The target is an Activator of HSP90 ATPase 1 family protein from Streptomyces, possibly just one domain of it: MPVGLTQDAGWEIGVSKTLPLPVAVVWDFLMSPEGLSLWLGPGAALPAEGDAALRSLRPRDRVRLSYGETVLQVAVSPAGDGRTVLRFHQEHMESAEERERQRAHWKGVMATIVRRVGE

The starting binder is a nanobody, numbered sequentially along its chain: QVQLQESGGGLVQAGGSLRLSCAASERISSLEAMGWFRQGPGKEREFAAAILRIGGTTYYADSVKGRFTISRDNDKNTVYLQMNSLKPDDTAVYYCAAIGILVDGEPVDPEDYDYWGQGTQVTVSS

Here is the predicted structure of the unmutated complex.
């Protein structure tokens, strides 16, 4: 199978970074208005509780939501010594070309988050 | 911006050994992975070896498995490539590279690497 293609998830991409911050701090930033604007777009909010677009939400762990025709998961997990692995994962993209665009996008989003939380 | 500087290249007889070093301008503990790529005469740049920060998992191209060993020393802020049993086909410019933001899959695709050194020449004579 080509890189990024799976039987069950279609075209997918994941990006991750270990941050020198506790899980709660990273998660609370991601869910703040500033954080949401960075990874969901200006002025964005999560879908409301009960909205089918909000597929699952486990506070300080992960959120999974409909993202256009795709599915996006944002997850945080402990990495030891008060550090956190932050991961963006998008699946069900239609093509290799879309996957490559989203790879660049999520790397950019992550780089911006890393700068903001290091300030 | 992370800057990477390779050293340790040179001329060596077939069957010999070399150890390449890659020094980083920032702490390598802030990088998710580091690796080595190589480009032989008239060839495209190809993956040689990589090491992940978390778990220290290593990856090797089939052409170098058993002969090359990648390692890291966080105190010296350096990644090494120990090359043993060198062959003329190992002649190449060797590039150190690093991943700042990890992408899923094995770290073998040069497009996933964010930072690159200028390269060091390794020449293996018969």
């Amino acid at each position: 199978m080509p890189v990024g293609l799976t039987q069950d998830a279609g075209w997918e991409i994941g990006v991750s970074k270990t941050l020198p911050l506790p899980v709660a701090v990273v998660w609370d930033f991601l869910m703040s208005p500033e954080g949401l604007s960075l990874w969901l777009g200006p002025g964005a909010a999560l879908p409301a509780e009960g909205d089918a677009a909000l597929r699952s939400l486990r506070p300080r762990d992960r959120v999974r939501l409909s993202y256009g025709e795709t599915v996006l998961q944002v997850a945080v997990s402990p990495a030891g010594d008060g550090r956190t692995v932050l991961r963006f994962h998008q699946e069900h993209m239609e093509s290799a070309e879309e996957r490559e665009r989203q790879r660049a996008h999520w790397k950019g989003v992550m780089a911006t988050i890393v700068r903001r939380v290091g300030e | 911006q992370v800057q990477l500087q390779e050293s340790g290249g040179g001329l060596v007889q077939a069957g010999g050994s070399l150890r390449l070093s890659c020094a980083a301008s920032e702490r390598i503990s802030s990088l998710e992975a580091m690796g080595w790529f190589r480009q032989g005469p008239g060839k495209e740049r190809e993956f040689a070896a990589a090491i992940l920060r978390i778990g220290g998992t290593t990856y090797y191209a089939d052409s170098v498995k058993g002969r090359f060993t990648i390692s890291r020393d966080n105190d010296k802020n350096t990644v090494y490539l120990q090359m043993n049993s060198l062959k003329p086909d190992d002649t190449a410019v060797y590039y150190c590279a690093a991943i700042g933001i990890l992408v899923d899959g094995e770290p073998v695709d040069p497009e996933d690497y964010d930072y690159w050194g200028q390269g060091t020449q390794v020449t293996v004579s018969s």

All structures and effects on binding described here come from computer prediction, not from experiments.

Would a mutant with glutamate 32 to arginine and glutamate 111 to tyrosine bind better or worse than the starting nanobody? Far worse, by prediction, with no reliable complex. Glu32 in CDR1 forms a salt bridge with target Lys17 and hydrogen-bonds to the backbone of target Thr18, while Glu111 in CDR3 pairs with target Arg103. Both acids go, and arginine would probably repel the lysine. The starting design remains the running best.

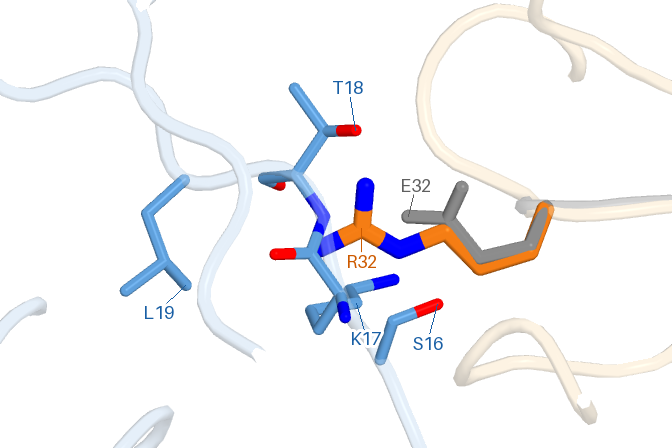
Glutamate 32 to arginine, overlaid on the earlier pose near target Lys17 and Thr18, with the old side chain gray, the new one orange and target residues blue. Each close-up shows one of several predicted models, with close polar atoms joined by dashes; only those that persist from model to model count as bonds in the text.

Are isoleucine 54 to leucine and isoleucine 101 to threonine worth making? Probably not: predicted binding collapses, leaving no trustworthy pose. Ile54 in CDR2 only grazes the target, but Ile101 in CDR3 nestles against the target's helical Lys107, Met110 and Ala111. Smaller, polar threonine plausibly suits that greasy patch poorly.

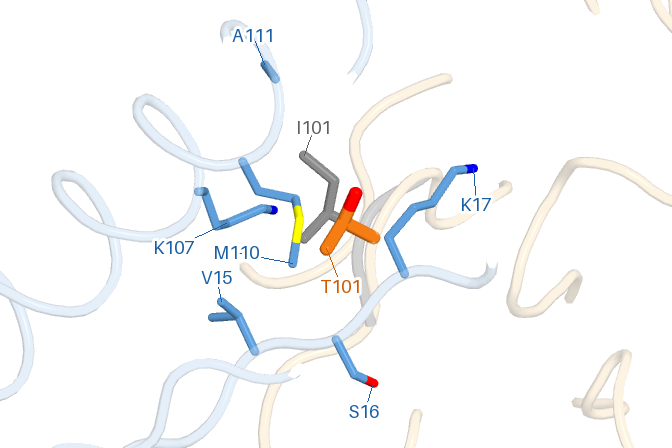
Isoleucine 101 to threonine, overlaid on the earlier pose near target Lys107, Met110 and Ala111.

Is the effect of arginine 53 to serine with isoleucine 101 to methionine positive, negative or null? Negative, in the prediction. Serine gives up the hydrogen bond from CDR2's Arg53 to target Thr18, along with an awkward closeness to target Arg83. Methionine keeps the helix contacts and adds target Val15. Either mutation could be responsible, and neither is kept.

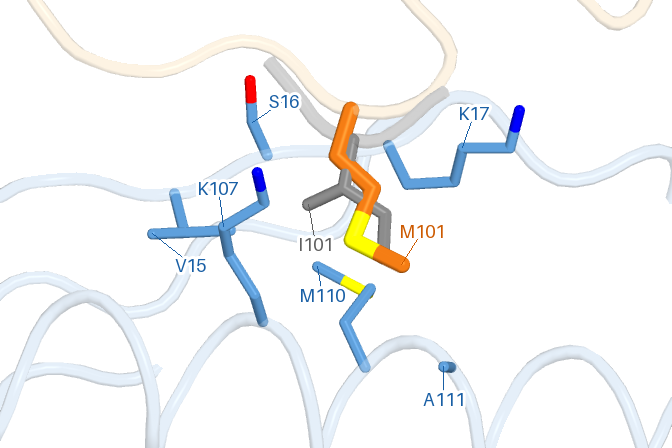
Isoleucine 101 to methionine among target Val15, Lys107, Met110 and Ala111.

Do leucine 102 to phenylalanine and aspartate 104 to glycine strengthen or weaken binding? They are predicted to weaken it severely, and no dependable pose emerges. These CDR3 residues pair backbone to backbone with Ser16 and Gly14 of a target strand, and Asp104 also bridges to target Arg87. Glycine removes that charge and may leave the loop too floppy.

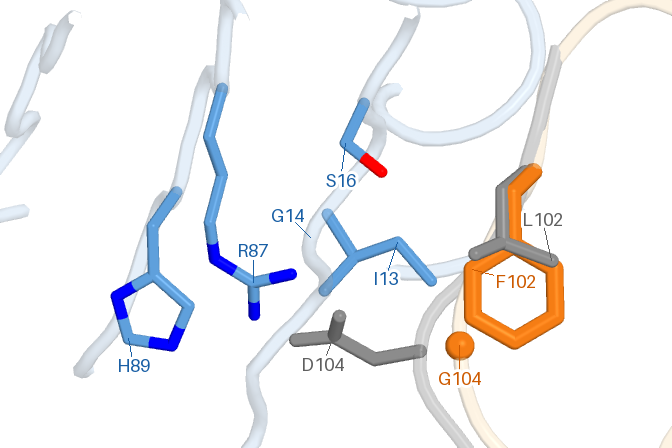
Aspartate 104 to glycine and leucine 102 to phenylalanine beside target Gly14, Ser16 and Arg87.

Is it worth pairing glutamate 32 to arginine with aspartate 112 to glutamate? Probably not: expected binding plunges, and the binder cannot be placed with confidence. Glutamate preserves the charge that CDR3's Asp112 offers target Arg103, so suspicion falls again on the charge reversal beside target Lys17.

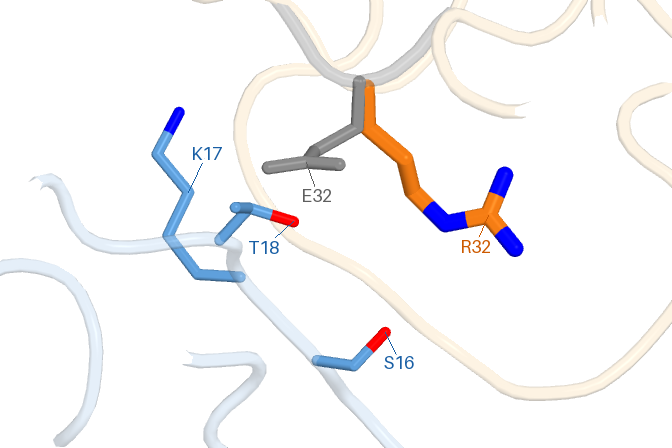
Glutamate 32 to arginine, overlaid on the earlier pose near target Ser16, Lys17 and Thr18.

What effect do glutamate 32 to glutamine and leucine 102 to histidine have? A strongly negative predicted one, without a credible complex. Glutamine has glutamate's shape but cannot form its salt bridge with target Lys17. That suggests the charge matters, although histidine might also disturb the backbone pairing with target Ser16.

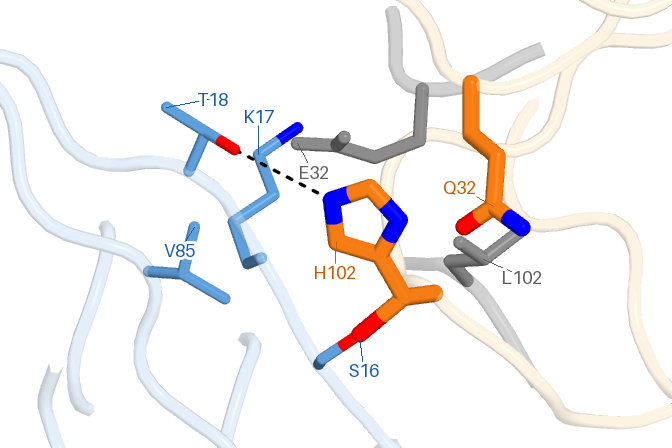
Leucine 102 to histidine and glutamate 32 to glutamine near target Ser16, Lys17 and Thr18.

Would glycine 100 to serine with aspartate 104 to tyrosine bind better or worse than the running best? Neither: predicted binding is about the same, so the running best stands. Ser100 in CDR3 keeps the backbone bond to target Lys17 and adds a hydrogen bond to it. Tyr104 loses the salt bridge, but still pairs with the backbone of target Gly14, lies against target His89 and hydrogen-bonds to target Arg87. An acid is evidently optional here.

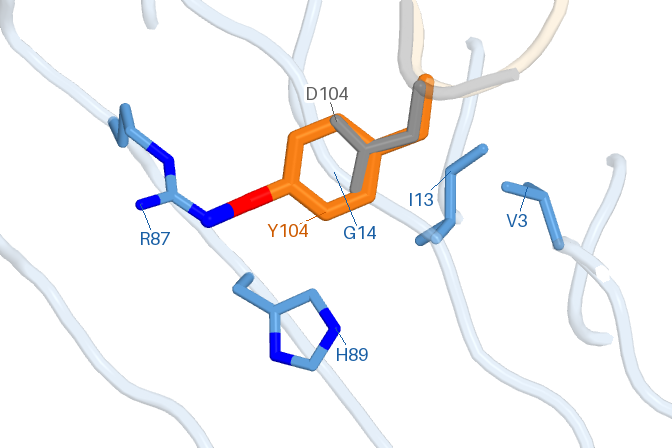
Aspartate 104 to tyrosine beside target Gly14, Arg87 and His89.

Are serine 30 to arginine and isoleucine 54 to valine worth a try? Probably not: the modelled loss is large, with no settled pose. Ser30 in CDR1 bonds to target Lys17 through its backbone, and Ile54 only brushes target Thr18 and Val85. Extra positive charge may be unwelcome, but these contacts do not explain so steep a fall.

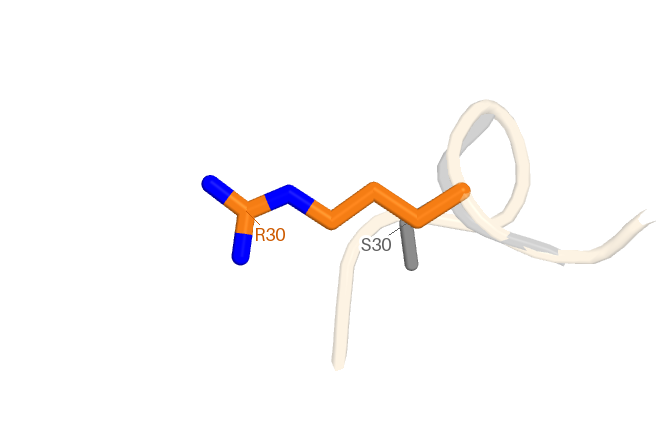
Serine 30 to arginine, overlaid on the earlier pose, with no target residue close enough to draw.

Are isoleucine 101 to lysine and aspartate 104 to leucine positive, negative or null for affinity? Heavily negative, as computed, and the pose becomes uncertain. Lysine would bring a positive charge into the nonpolar contact beside target Lys107 and Met110. Leucine can neither bridge nor hydrogen-bond to target Arg87, so both may contribute.

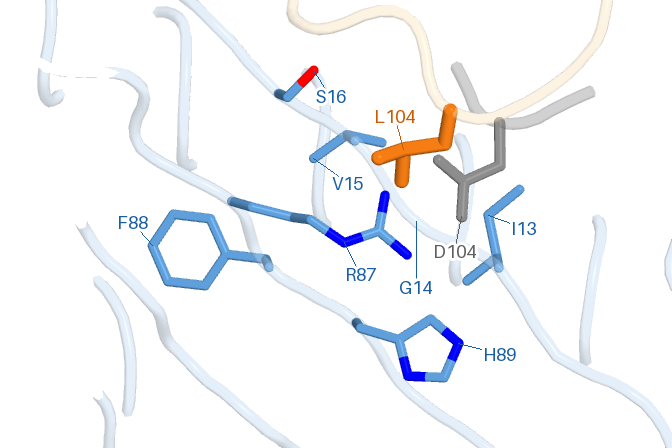
Aspartate 104 to leucine, overlaid on the earlier pose near target Gly14, Arg87 and His89.

How would glycine 100 to tyrosine with glutamate 111 to serine compare with the running best? Better: binding is predicted to improve. Tyr100 retains the backbone bond and lays its ring against target Lys17 and Val114. Ser111 trades the salt bridge with target Arg103 for a hydrogen bond and removes a negative charge near target Glu100. Added packing or eased repulsion could explain the gain, and this mutant becomes the running best.

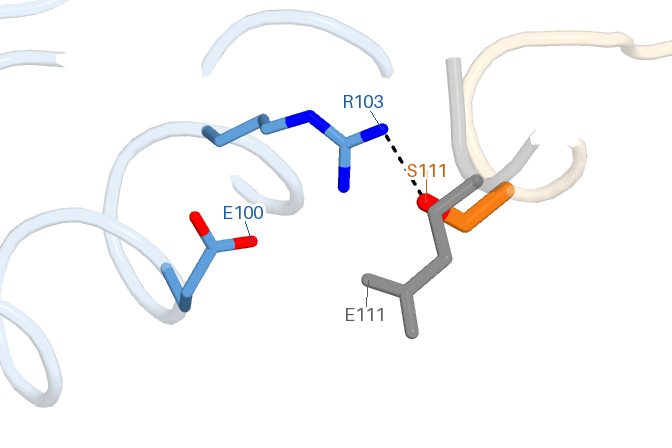
Glutamate 111 to serine near target Glu100 and Arg103.

Are isoleucine 54 to leucine and tyrosine 100 to aspartate worthwhile? Probably, yes: a gain is predicted. Leu54 rests against target Thr18, which isoleucine only skimmed, and Asp100 replaces ring packing with a salt bridge to target Lys17. Elsewhere, binder Arg53 gains a hydrogen bond, while Asp104 and Ser111 each weaken their hydrogen bonding. Both mutations join the running best. Leucine's acceptance here points to Thr101 as the likelier problem in their earlier pairing.

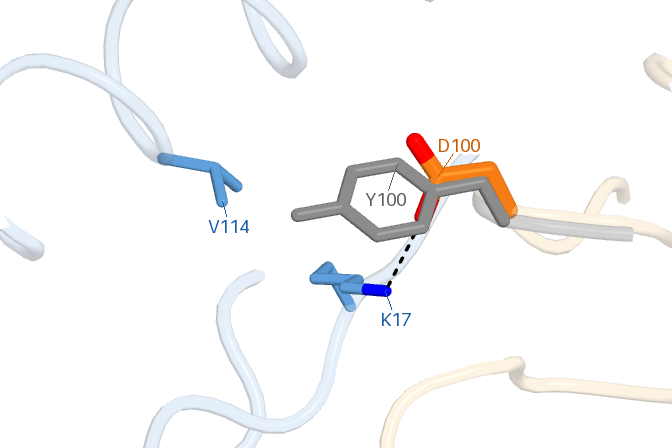
Tyrosine 100 to aspartate near target Lys17 and Val114.

Which way does affinity move with glutamate 32 to aspartate and leucine 54 to isoleucine? Sharply down, by prediction, with no convincing complex. Ile54 gives up leucine's contact but was compatible with earlier poses, so the shortened acid is the stronger suspect. Aspartate may lack the reach to engage target Lys17 and the backbone of target Thr18 together.

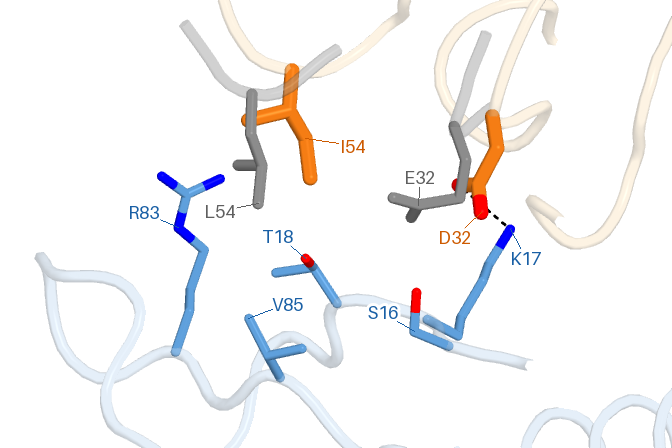
Glutamate 32 to aspartate and leucine 54 to isoleucine near target Lys17, Thr18 and Val85.

Would isoleucine 28 to threonine with valine 103 to glutamate bind better or worse? Neither, according to the prediction, and the running best stays. Position 28 in CDR1 makes no lasting contact either way. In CDR3, Glu103 replaces valine's light touches with salt bridges to target Arg103 and Lys107, but binder Asp112 loses its bridge to that arginine. The acids may simply compete for a partner.

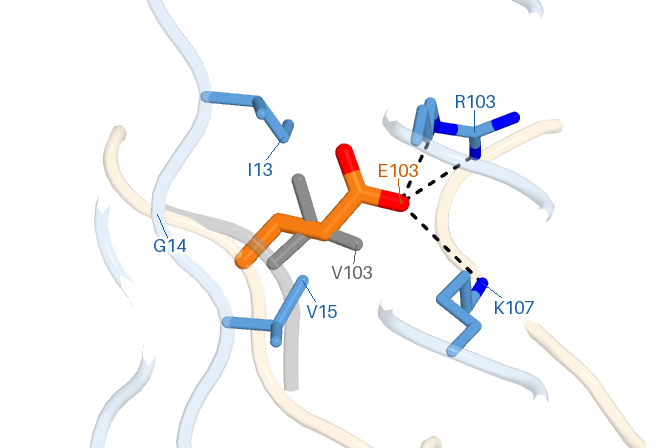
Valine 103 to glutamate near target Arg103 and Lys107.

Is there anything to gain from arginine 53 to serine and valine 108 to serine? Probably, yes: expected binding rises, and this mutant becomes the running best. Neither serine holds the target, nor did Val108 in CDR3. Removing Arg53 sacrifices contact with target Thr18 but may relieve repulsion from target Lys17 and Arg83, and binder Asp104 regains a hydrogen bond to target Gly14. Ser53 fared worse alongside Met101, so its partner mutation or the changed background probably matters.

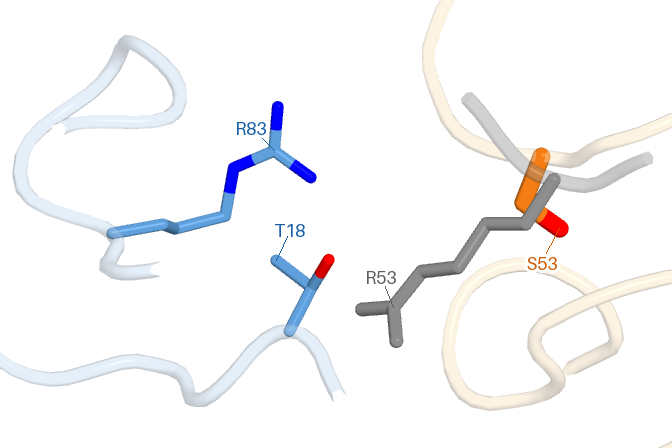
Arginine 53 to serine near target Thr18 and Arg83.

Is the effect of isoleucine 101 to histidine with valine 103 to serine positive, negative or null? Very negative in the model, and the binder adopts a different pose. His101 abandons the helix patch for target Val85, while Ser103 touches target Val15 and bonds to the backbone of target Ser16. This suggests that Ile101 helps anchor the loop.

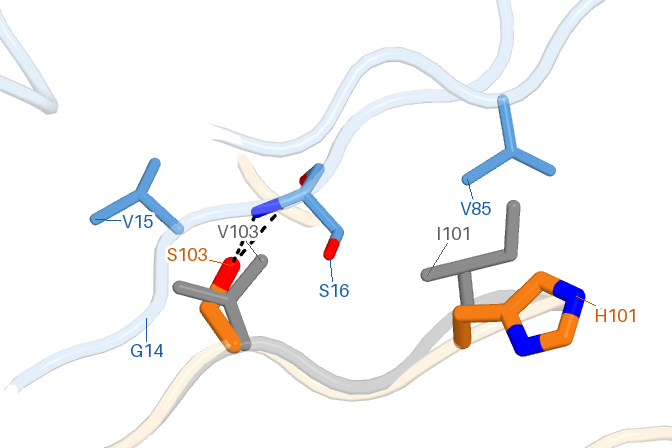
Isoleucine 101 to histidine and valine 103 to serine near target Val15, Ser16 and Val85, with the old binder overlaid on the new pose.

Would leucine 102 to tyrosine with serine 111 to glutamate raise or lower affinity? Neither: predicted affinity hardly changes, and the mutations are not kept. Tyr102 preserves the backbone pairing with target Ser16, so a ring can fit here. Glu111 restores both the bridge to target Arg103 and the clash of charges with target Glu100, which may cancel.

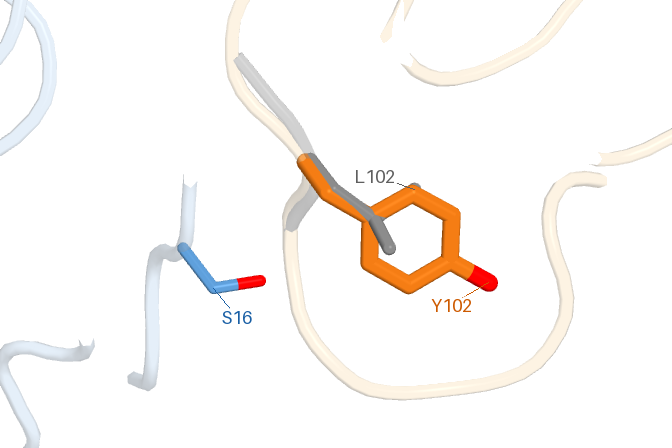
Leucine 102 to tyrosine beside target Ser16.

Are aspartate 100 to threonine and aspartate 104 to glutamate worth adopting? Not for binding, as no change is expected. Thr100 loses the salt bridge to target Lys17 but retains the backbone bond. Glu104 keeps both the pairing with target Gly14 and the bridge to target Arg87, and now lies against that arginine. The differences may be small or offset each other.

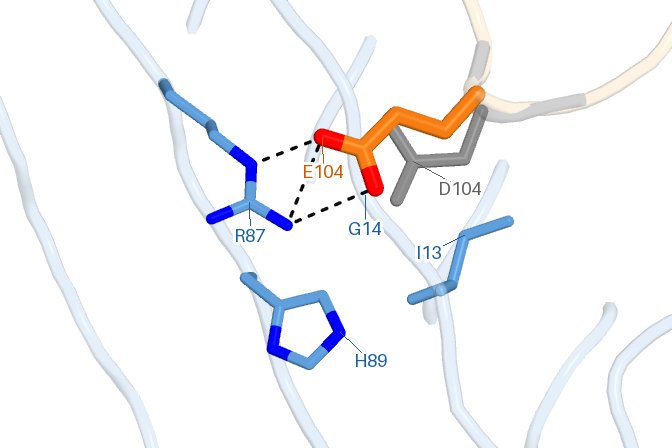
Aspartate 104 to glutamate beside target Gly14, Arg87 and His89.

What do leucine 31 to lysine and leucine 54 to valine do to affinity? The predicted effect is negative. Lys31 in CDR1 loses leucine's faint touch on target Lys17 and adds positive charge. Leu54 by now leans on target Ala79, a contact that shorter valine loses, merely brushing target Thr18. Either could cost binding, and neither is kept.

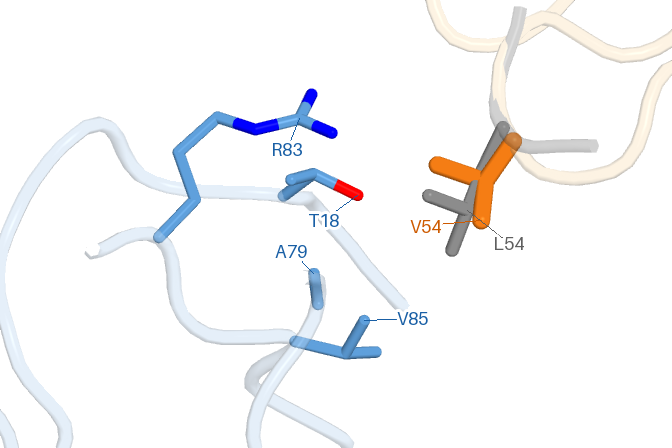
Leucine 54 to valine near target Thr18, Ala79 and Val85.

The best design overall carries Ser53, Leu54, Asp100, Ser108 and Ser111. It has a confidently modelled interface and is predicted to bind far better than the start: QVQLQESGGGLVQAGGSLRLSCAASERISSLEAMGWFRQGPGKEREFAAAILSLGGTTYYADSVKGRFTISRDNDKNTVYLQMNSLKPDDTAVYYCAAIDILVDGEPSDPSDYDYWGQGTQVTVSS

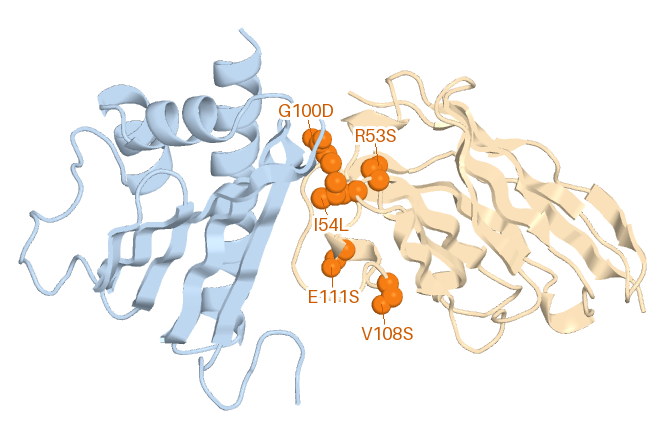
The whole final complex, with the target pale blue, the binder pale orange and side chains that differ from the start as orange spheres.

The predictions favor a binder that runs CDR3 along the target strand from Gly14 to Lys17 and meets the nearby positive charges with acids. Because mutations come in pairs, individual preferences are inferences. The clearest are binder Glu32, with both its charge and its length, at target Lys17, and binder Ile101 against target Val15, Lys107, Met110 and Ala111. Binder Asp112 and Asp114 supply salt bridges to target Arg103 and Lys107, and leucine is favored at binder position 54, near target Ala79.

Binder positions 30, 100, 102 and 104 contribute backbone bonds. Position 100 accepts aspartate or threonine, 102 accepts leucine or tyrosine, and 104 accepts an acid or tyrosine able to engage target Arg87. Serine serves at binder positions 53, 108 and 111. The predictions argue against replacing Glu32, putting polar or charged side chains at 101, putting glycine or leucine at 104, and adding positive charge to CDR1.